# Fitting a helical minibinder to an Actinomycetes integrase

The site on this Actinomycetes integrase, whose sequence here may represent a single domain, posed a mixed chemical problem. Its strands and loops placed hydrophobic side chains beside positive charges and exposed backbone, so a binder had to cover nonpolar surface while accommodating polar groups.

Target sequence: MRDNTTGGQPKGMSREDLLALPVAVDLETSNRALGLGRSKGYELAKRGAYPCKVLRLGNAYRVVTADLLDLLGLAA

Starting minibinder, 86 residues: HPTEEEELEKTRLFIAIFLQLLAEGGYTEEEMKDMIRSAMEQMGVTPDEAIRELRRQAREFRRDRRLYRYLKMLLRLAEEIRREEQ

In silico complex, binder last:
């Protein structure tokens, strides 16, 4: 049985959650951090209209976490 | 000065991203190489810059077996990319 530490309702990403992100995140995680719907975020990335820089690596999009933090006002 | 620091910062970010991708797993060597090539272009990191910093990090972290293995793999792939661009 897991510790059930996966319990609790996600309410978006807290400051603590954002600061614990890996160096780069997938688009789903980035969309969640920015409050974008999945379809909207993917469309914006594909059109080059995403709110911050998006790296296209293979068939996936990646967003640098530092850029997300800057956009959210959490950068030093 | 600032350009040299900016270049090194971008190169270290590039390396950190690919160390993360290697740790995630699930990519073939060819897929990884394609992603490296694409990231170099998108981030403005040259193969020479990547190779130089990868060699430095591999030497620094040579006693960390898993990290060393990842760094050496990235170094080999970067060297292949440089060779193919010649």
């Amino acid at each position: 049985m897991r510790d059930n530490t996966t319990g609790g309702q996600p309410k978006g990403m807290s400051r603590e959650d954002l600061l614990a992100l890996p160096v780069a995140v997938d688009l789903e995680t980035s969309n969640r951090a920015l409050g974008l719907g999945r379809s909207k975020g993917y469309e914006l990335a594909k059109r080059g209209a995403y709110p911050c820089k998006v790296l296209r690596l293979g068939n996936a999009y990646r967003v640098v976490t530092a850029d997300l933090l800057d956009l959210l006002g959490l950068a030093a | 000065h600032p350009t040299e620091e900016e270049e090194l910062e971008k190169t270290r970010l590039f390396i950190a991203i690919f160390l993360q991708l290697l740790a995630e797993g699930g990519y073939t060597e060819e897929e990884m190489k394609d992603m490296i090539r694409s990231a170099m272009e998108q981030m403005g990191v040259t193969p020479d810059e990547a190779i130089r910093e990868l060699r430095r990090q591999a030497r620094e972290f040579r006693r960390d077996r898993r990290l060393y293995r990842y760094l050496k793999m990235l170094l080999r792939l970067a060297e292949e990319i440089r060779r193919e661009e010649q």

All structures and binding effects described here were predicted, and none was measured. A script chose swaps in the binder, and each candidate was built on and compared with the running best, initially the starting design.

## Candidate 1

The swaps were p.Leu13Lys, p.Tyr27Arg and p.Gln42Phe. Leu13 had rested against target Val64, Tyr27 had hydrogen-bonded to target Arg62, and Gln42 had engaged target Lys53, Leu55 and Arg56. The candidate ranked far worse and could not be placed reliably. Charge at a hydrophobic contact and lost hydrogen bonds were both plausible causes.

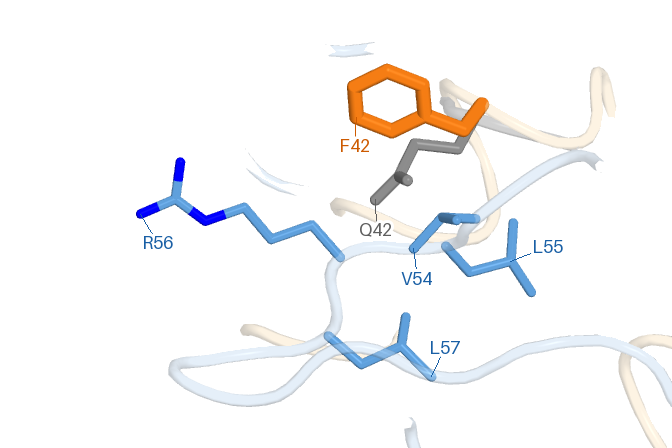
Swap p.Gln42Phe overlaid on the earlier pose near target Val54 through Leu57, with the old side chain gray, the new one orange and target residues blue. The close-ups each come from a single predicted structure, whose polar contacts are dashed; the description keeps to bonds found in a majority of the models.

## Candidate 2

This candidate combined p.Leu13Pro, p.Leu21Phe and p.Met35Val. The old residues had respectively contacted target Val64, grazed target Leu57 and Arg62, and leaned on target Leu57. The modelled interface deteriorated. Pro13 and Val35 kept their partners and Phe21 met target Leu57, Ala60 and Arg62, but binder Gln20 lost its contact with target Pro22 and its hydrogen bond to target Ala24. Proline, lacking a backbone NH, may have distorted the first helix.

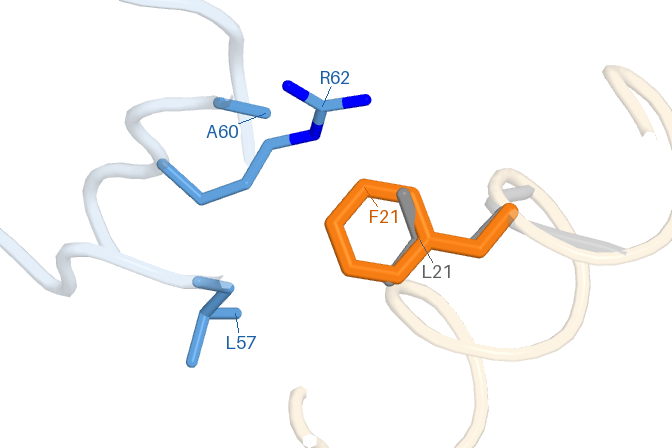
Swap p.Leu21Phe near target Leu57, Ala60 and Arg62, with the old binder overlaid on the new pose.

## Candidate 3

Next came p.Ala16Val, p.Ile17Leu and p.Tyr27Arg. Ala16 had sat against target Val23, Ile17 had skimmed the surrounding hydrophobic patch, and Tyr27 had hydrogen-bonded to target Arg62. The result ranked worse, with an uncertain binding position. Valine's branching may have suited the helix poorly, and Arg27 may have repelled the target's arginine.

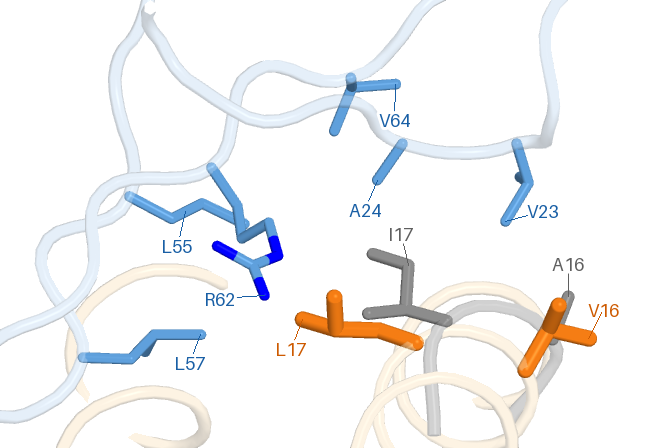
Swaps p.Ile17Leu and p.Ala16Val beside target Val23, Ala24, Leu55 and Val64.

## Candidate 4

Of the residues changed by p.Leu21Phe, p.Ala23Gly and p.Met73Leu, only Leu21 had reached the target, brushing its Leu57 and Arg62. The modelled interface improved, and this candidate became the running best.

Phe21 settled against both target residues, although binder Glu24 lost its salt bridge to target Arg62 and binder Ser38 its hydrogen bond to the target's Arg56 backbone. An aromatic ring can cover both leucine and the flat face of arginine, which may have outweighed those losses. On that reading, the accompanying swaps had masked its benefit in candidate 2, but it was never tested alone.

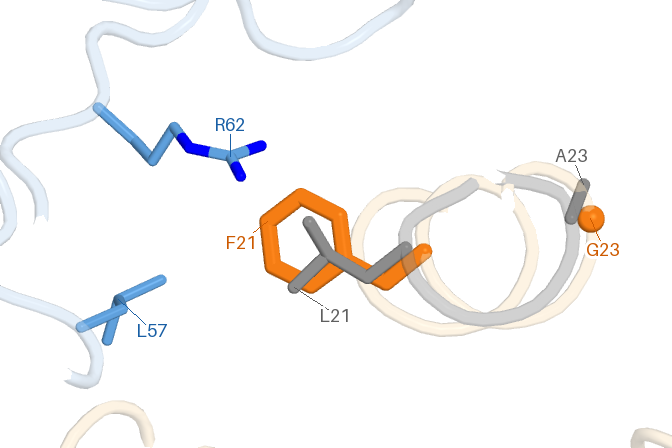
Swaps p.Leu21Phe and p.Ala23Gly with target Leu57 and Arg62.

## Candidate 5

Swaps p.Leu13Ile, p.Phe21Tyr and p.Gln42Tyr altered the contact with target Val64, the ring against target Leu57 and Arg62, and the hydrogen bonding to target Lys53 and Arg56. The ranking was far worse. The binder adopted another pose, with Ile13 at target Leu44 and Pro51, Tyr21 at target Gly12 and Ala33, and Tyr42 at target Cys52, Asp70 and Leu71. The new side chains probably fitted the original site poorly.

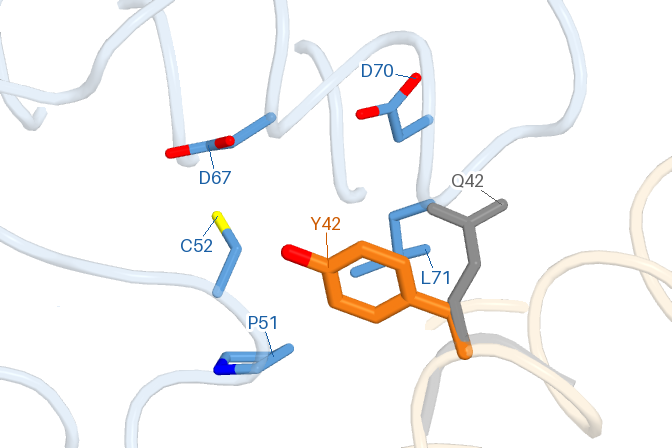
Swap p.Gln42Tyr near target Cys52, Asp70 and Leu71, with the old binder overlaid on the new pose.

## Candidate 6

Swaps p.His1Pro, p.Glu30Asp and p.Met32Leu involved residues with no persistent target contact. The ranking was essentially unchanged, and the swaps were not kept. Their replacements also stayed out of the interface, which probably explained the tolerance.

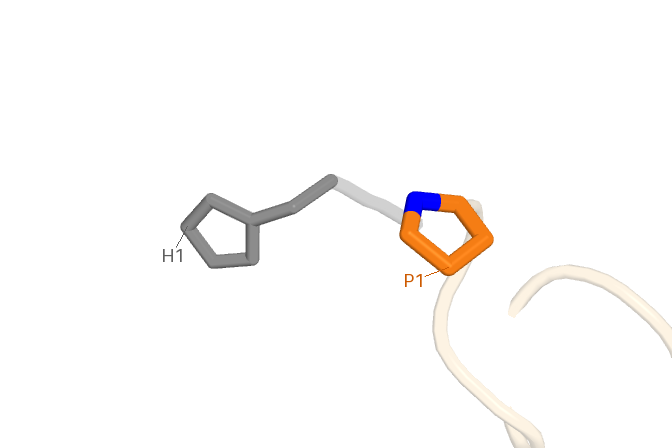
Swap p.His1Pro in an overlay on the new pose, with no target residue near enough to draw.

## Candidate 7

Before p.Gln20Val, p.Phe21Lys and p.Tyr27Phe, Gln20 had hydrogen-bonded to the target backbone at Val23 and Ala24, while Phe21 and Tyr27 had both engaged target Arg62. The modelled interface deteriorated sharply, leaving no dependable placement. Valine and phenylalanine side chains could not supply the old hydrogen bonds, and lysine was probably unwelcome beside arginine.

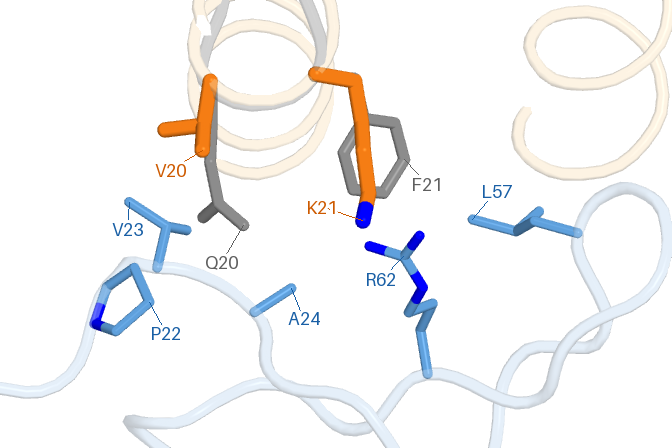
Swaps p.Phe21Lys and p.Gln20Val on the earlier pose, near target Val23, Ala24, Leu57 and Arg62.

## Candidate 8

Here p.Gln20Glu changed the amide bonded to target Val23 and Ala24, while p.Phe21Ile and p.Met35Arg changed residues covering target Leu57. This combination ranked far worse, and its pose was unresolved. Charged glutamate cannot donate a hydrogen bond as glutamine does, and arginine likely made a poor partner for leucine.

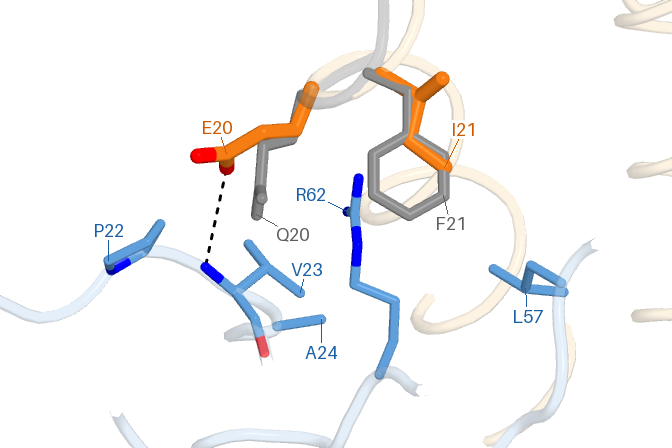
Swaps p.Gln20Glu and p.Phe21Ile with target Pro22, Val23, Ala24, Leu57 and Arg62.

## Candidate 9

The swaps were p.Ile17Val, p.Phe21Ile and p.Gln42Ser. Ile17 had met target Ala24, Phe21 target Leu57 and Arg62, and Gln42 target Lys53, Leu55 and Arg56. A large deterioration of the modelled interface followed, and no new contacts could be trusted. Each replacement was smaller, so gaps may have opened, with serine perhaps too short to reach the target backbone.

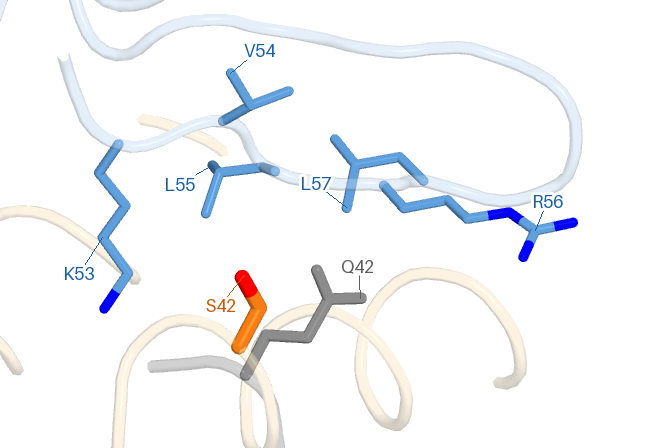
Swap p.Gln42Ser beside target Lys53 through Leu57.

## Candidate 10

This candidate carried p.Glu24Asp, p.Met35Trp and p.Ser38Phe. Glu24 no longer had a steady partner, Met35 lay against target Leu57, and Ser38 grazed target Arg56 and Leu57. It ranked far worse, without a credible docked arrangement. The bulky rings may have crowded the second helix away from the target strand.

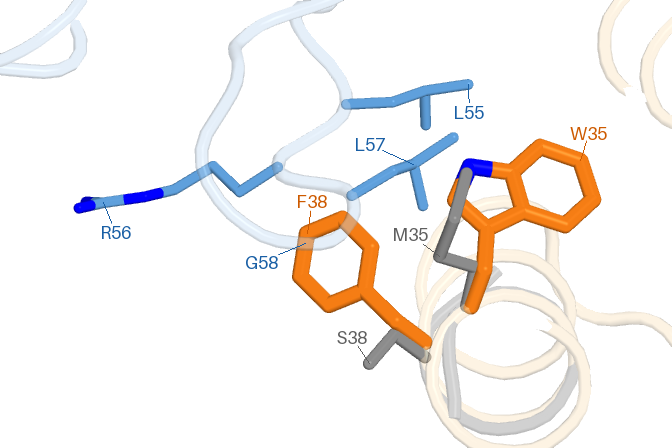
Swaps p.Met35Trp and p.Ser38Phe on the earlier pose, beside target Leu55 through Gly58.

## Candidate 11

Swaps p.Leu13Tyr, p.Ile17Leu and p.Met43Arg replaced the respective partners of target Val64, Ala24 and Leu55. The modelled interface deteriorated greatly, and the binder's position became uncertain. A large phenol and a positive charge were probably ill suited to this aliphatic patch.

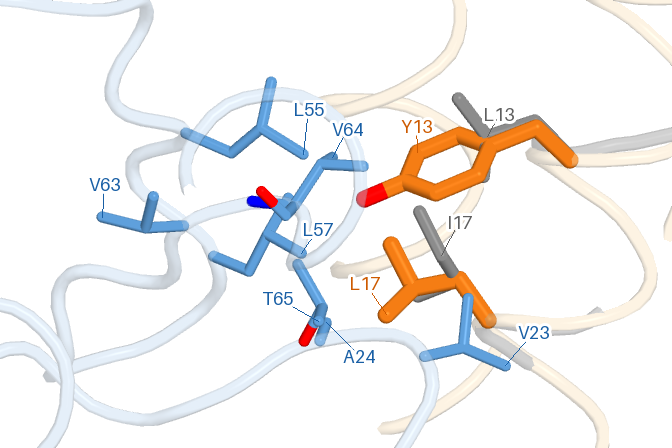
Swaps p.Leu13Tyr and p.Ile17Leu on the earlier pose, near target Val23, Ala24, Leu55 and Val64.

## Candidate 12

Next were p.Ile15Thr, p.Leu22Ala and p.Ser38Ala. Ile15 and Leu22 had made no lasting target contact, and Ser38 had lightly touched target Arg56 and Leu57. The candidate ranked better and became the running best. Ala38 kept the same light touch and the others stayed off the target, so contacts did not explain the gain. Alanine's preference for helices may have contributed.

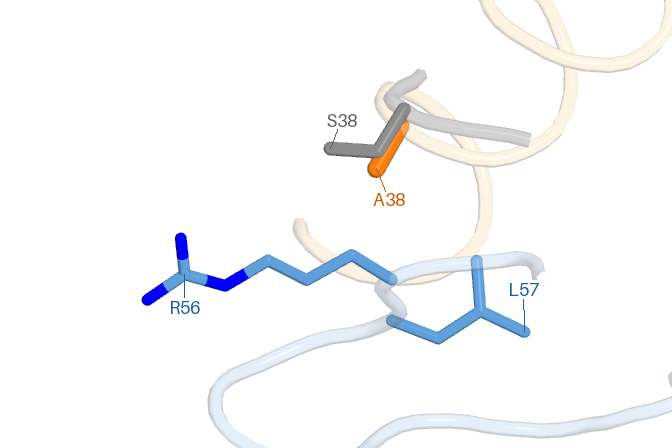
Swap p.Ser38Ala beside target Arg56 and Leu57.

## Candidate 13

Swaps p.Ala16Arg, p.Tyr27Trp and p.Ala38Met changed a contact with target Val23, a hydrogen bond to target Arg62 and a glancing approach to target Arg56 and Leu57. The design ranked far worse. Arg16 still met target Val23 and Met38 rested on target Leu57 and Gly58, but Trp27 only brushed target Arg62. The lost hydrogen bond, or charge beside valine, may have outweighed the added packing.

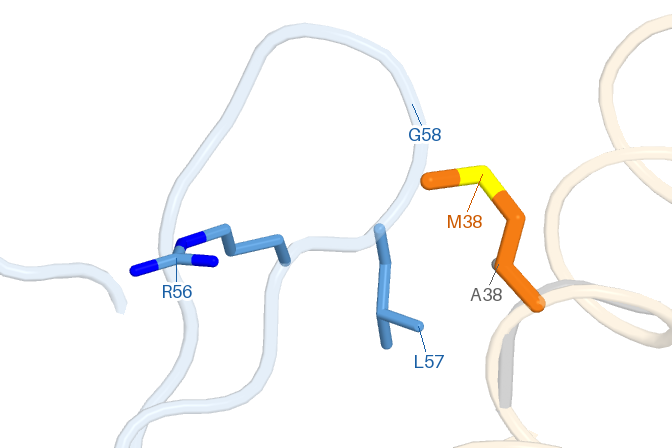
Swap p.Ala38Met with target Arg56, Leu57 and Gly58.

## Candidate 14

Before p.Ile17Phe, p.Phe21Val and p.Ala38Gln, Ile17 had contacted target Ala24, Phe21 had covered target Leu57 and Arg62, and Ala38 had skimmed target Arg56 and Leu57. The modelled interface deteriorated severely, with no clear pose. A ring may have overfilled position 17 while valine underfilled position 21.

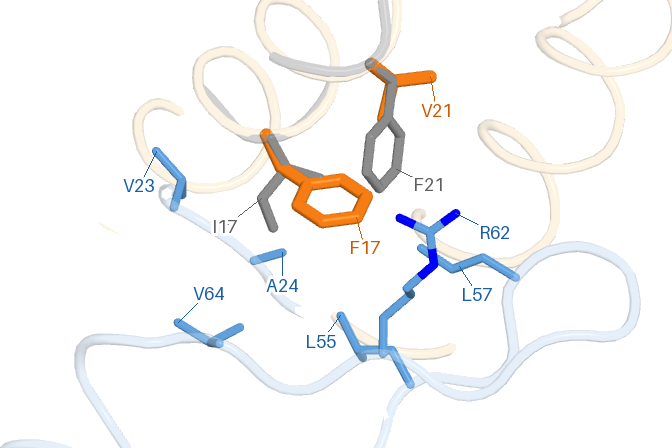
Swaps p.Ile17Phe and p.Phe21Val on the earlier pose, near target Ala24, Leu55, Leu57 and Arg62.

## Candidate 15

Here p.Ile17Val shortened the partner of target Ala24, while p.Gln20Lys and p.Gln42Val replaced the glutamines bonded to the target backbone at Val23, Ala24 and Arg56. A far worse ranking resulted, and the binder could not be located with confidence. Losing the amides plausibly loosened both helices from the target.

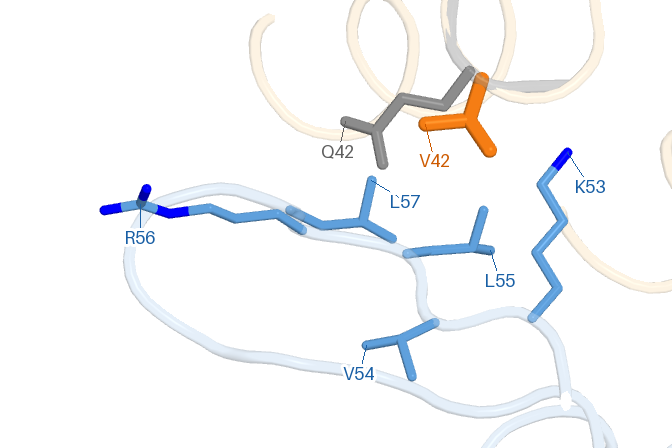
Swap p.Gln42Val on the earlier pose, beside target Lys53 through Leu57.

## Candidate 16

The swaps were p.Ala16Leu, p.Gln20Ile and p.Gln42His. Ala16 had met target Val23, Gln20 target Pro22 through Ala24, and Gln42 target Lys53, Leu55 and Arg56. This candidate ranked far worse and gave no trustworthy complex. Isoleucine's side chain could not hydrogen-bond, histidine may have missed glutamine's geometry, and leucine may have crowded position 16.

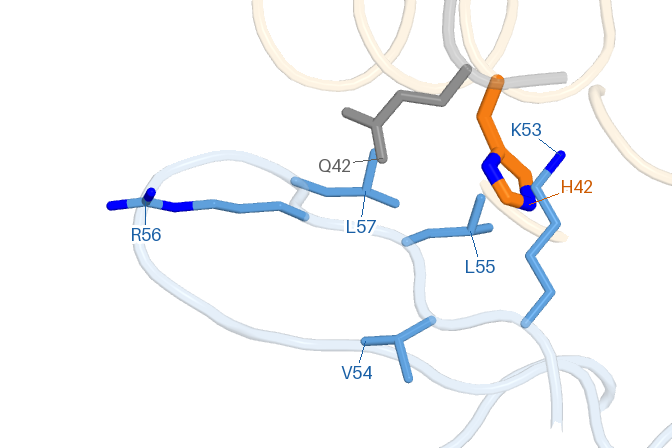
Swap p.Gln42His on the earlier pose, near target Lys53 through Leu57.

## Candidate 17

The reversion p.Phe21Leu came with p.Ile36Gln and p.Tyr68Ala. Only Phe21 had steadily contacted the target, at its Leu57 and Arg62. The modelled interface deteriorated. Leu21 merely grazed those residues and binder Ile17 lost its hold on target Ala24, although binder Glu24 regained its salt bridge to target Arg62. This suggested that the ring mattered more than the salt bridge, though the other swaps could have weakened the binder's fold.

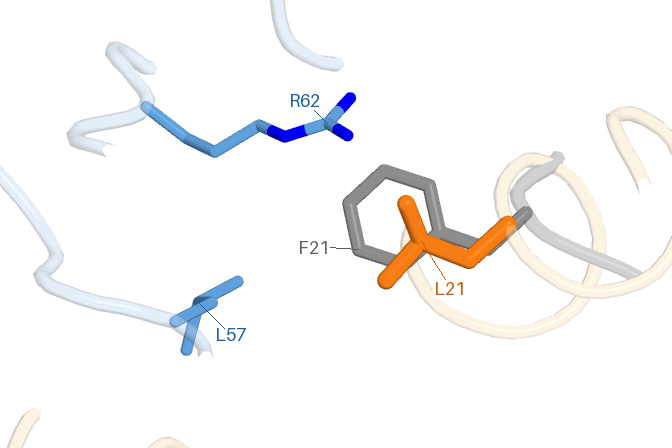
Swap p.Phe21Leu beside target Leu57 and Arg62.

## Candidate 18

Swaps p.Ala16Val, p.Phe21Tyr and p.Tyr27Phe changed the partner of target Val23, the ring on target Leu57 and Arg62, and the tyrosine hydrogen-bonded to that arginine. The candidate ranked far worse, and its placement was doubtful. Removing a bonded hydroxyl, adding another near leucine, or branching at position 16 could each have been responsible.

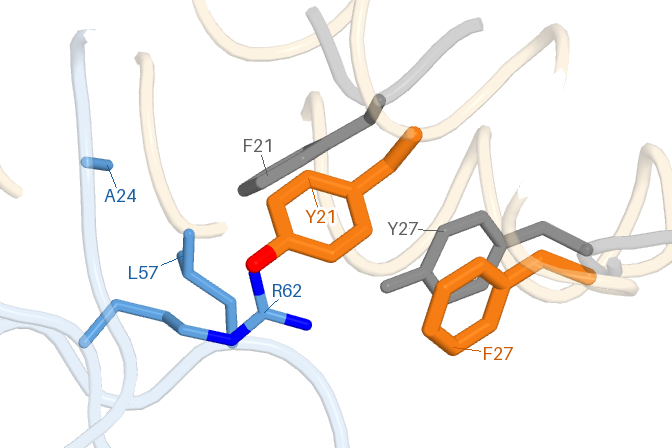
Swaps p.Phe21Tyr and p.Tyr27Phe on the earlier pose, near target Ala24, Leu57 and Arg62.

## The resulting design and the target's preferences

Candidate 12 was the overall best and ranked far better than the start, with a confidently predicted interface. It carried p.Leu21Phe, p.Ala23Gly and p.Met73Leu from candidate 4, plus p.Ile15Thr, p.Leu22Ala and p.Ser38Ala.

Final sequence: HPTEEEELEKTRLFTAIFLQFAGEGGYTEEEMKDMIRAAMEQMGVTPDEAIRELRRQAREFRRDRRLYRYLKLLLRLAEEIRREEQ

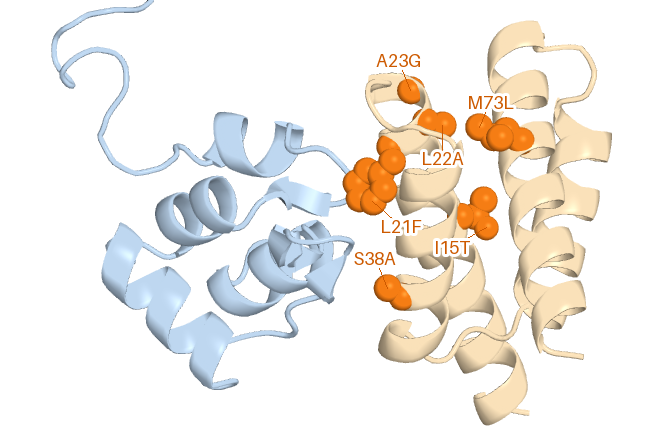
The whole final complex, with the target pale blue, the binder pale orange and side chains that differ from the start as orange spheres.

The predictions favored closely fitted hydrophobic side chains. On the first helix, Leu13 met target Val64, small Ala16 met target Val23, Ile17 met target Ala24, and aromatic Phe21 covered target Leu57 and Arg62. On the second, flexible Met35 and Met43 met target Leu57 and Leu55 respectively, while position 38 stayed small. The favored polar groups were neutral: the Gln20 amide for the target backbone at Val23 and Ala24, the Gln42 amide for that at Arg56, and the Tyr27 hydroxyl for target Arg62.

Because swaps always came in groups, individual preferences remained inferences. Taken together, the predictions favored preserving those amides and that hydroxyl, and avoiding charge on the hydrophobic patch, proline within the first helix, bulk at binder positions 16 and 38, and smaller or more polar substitutes for Phe21.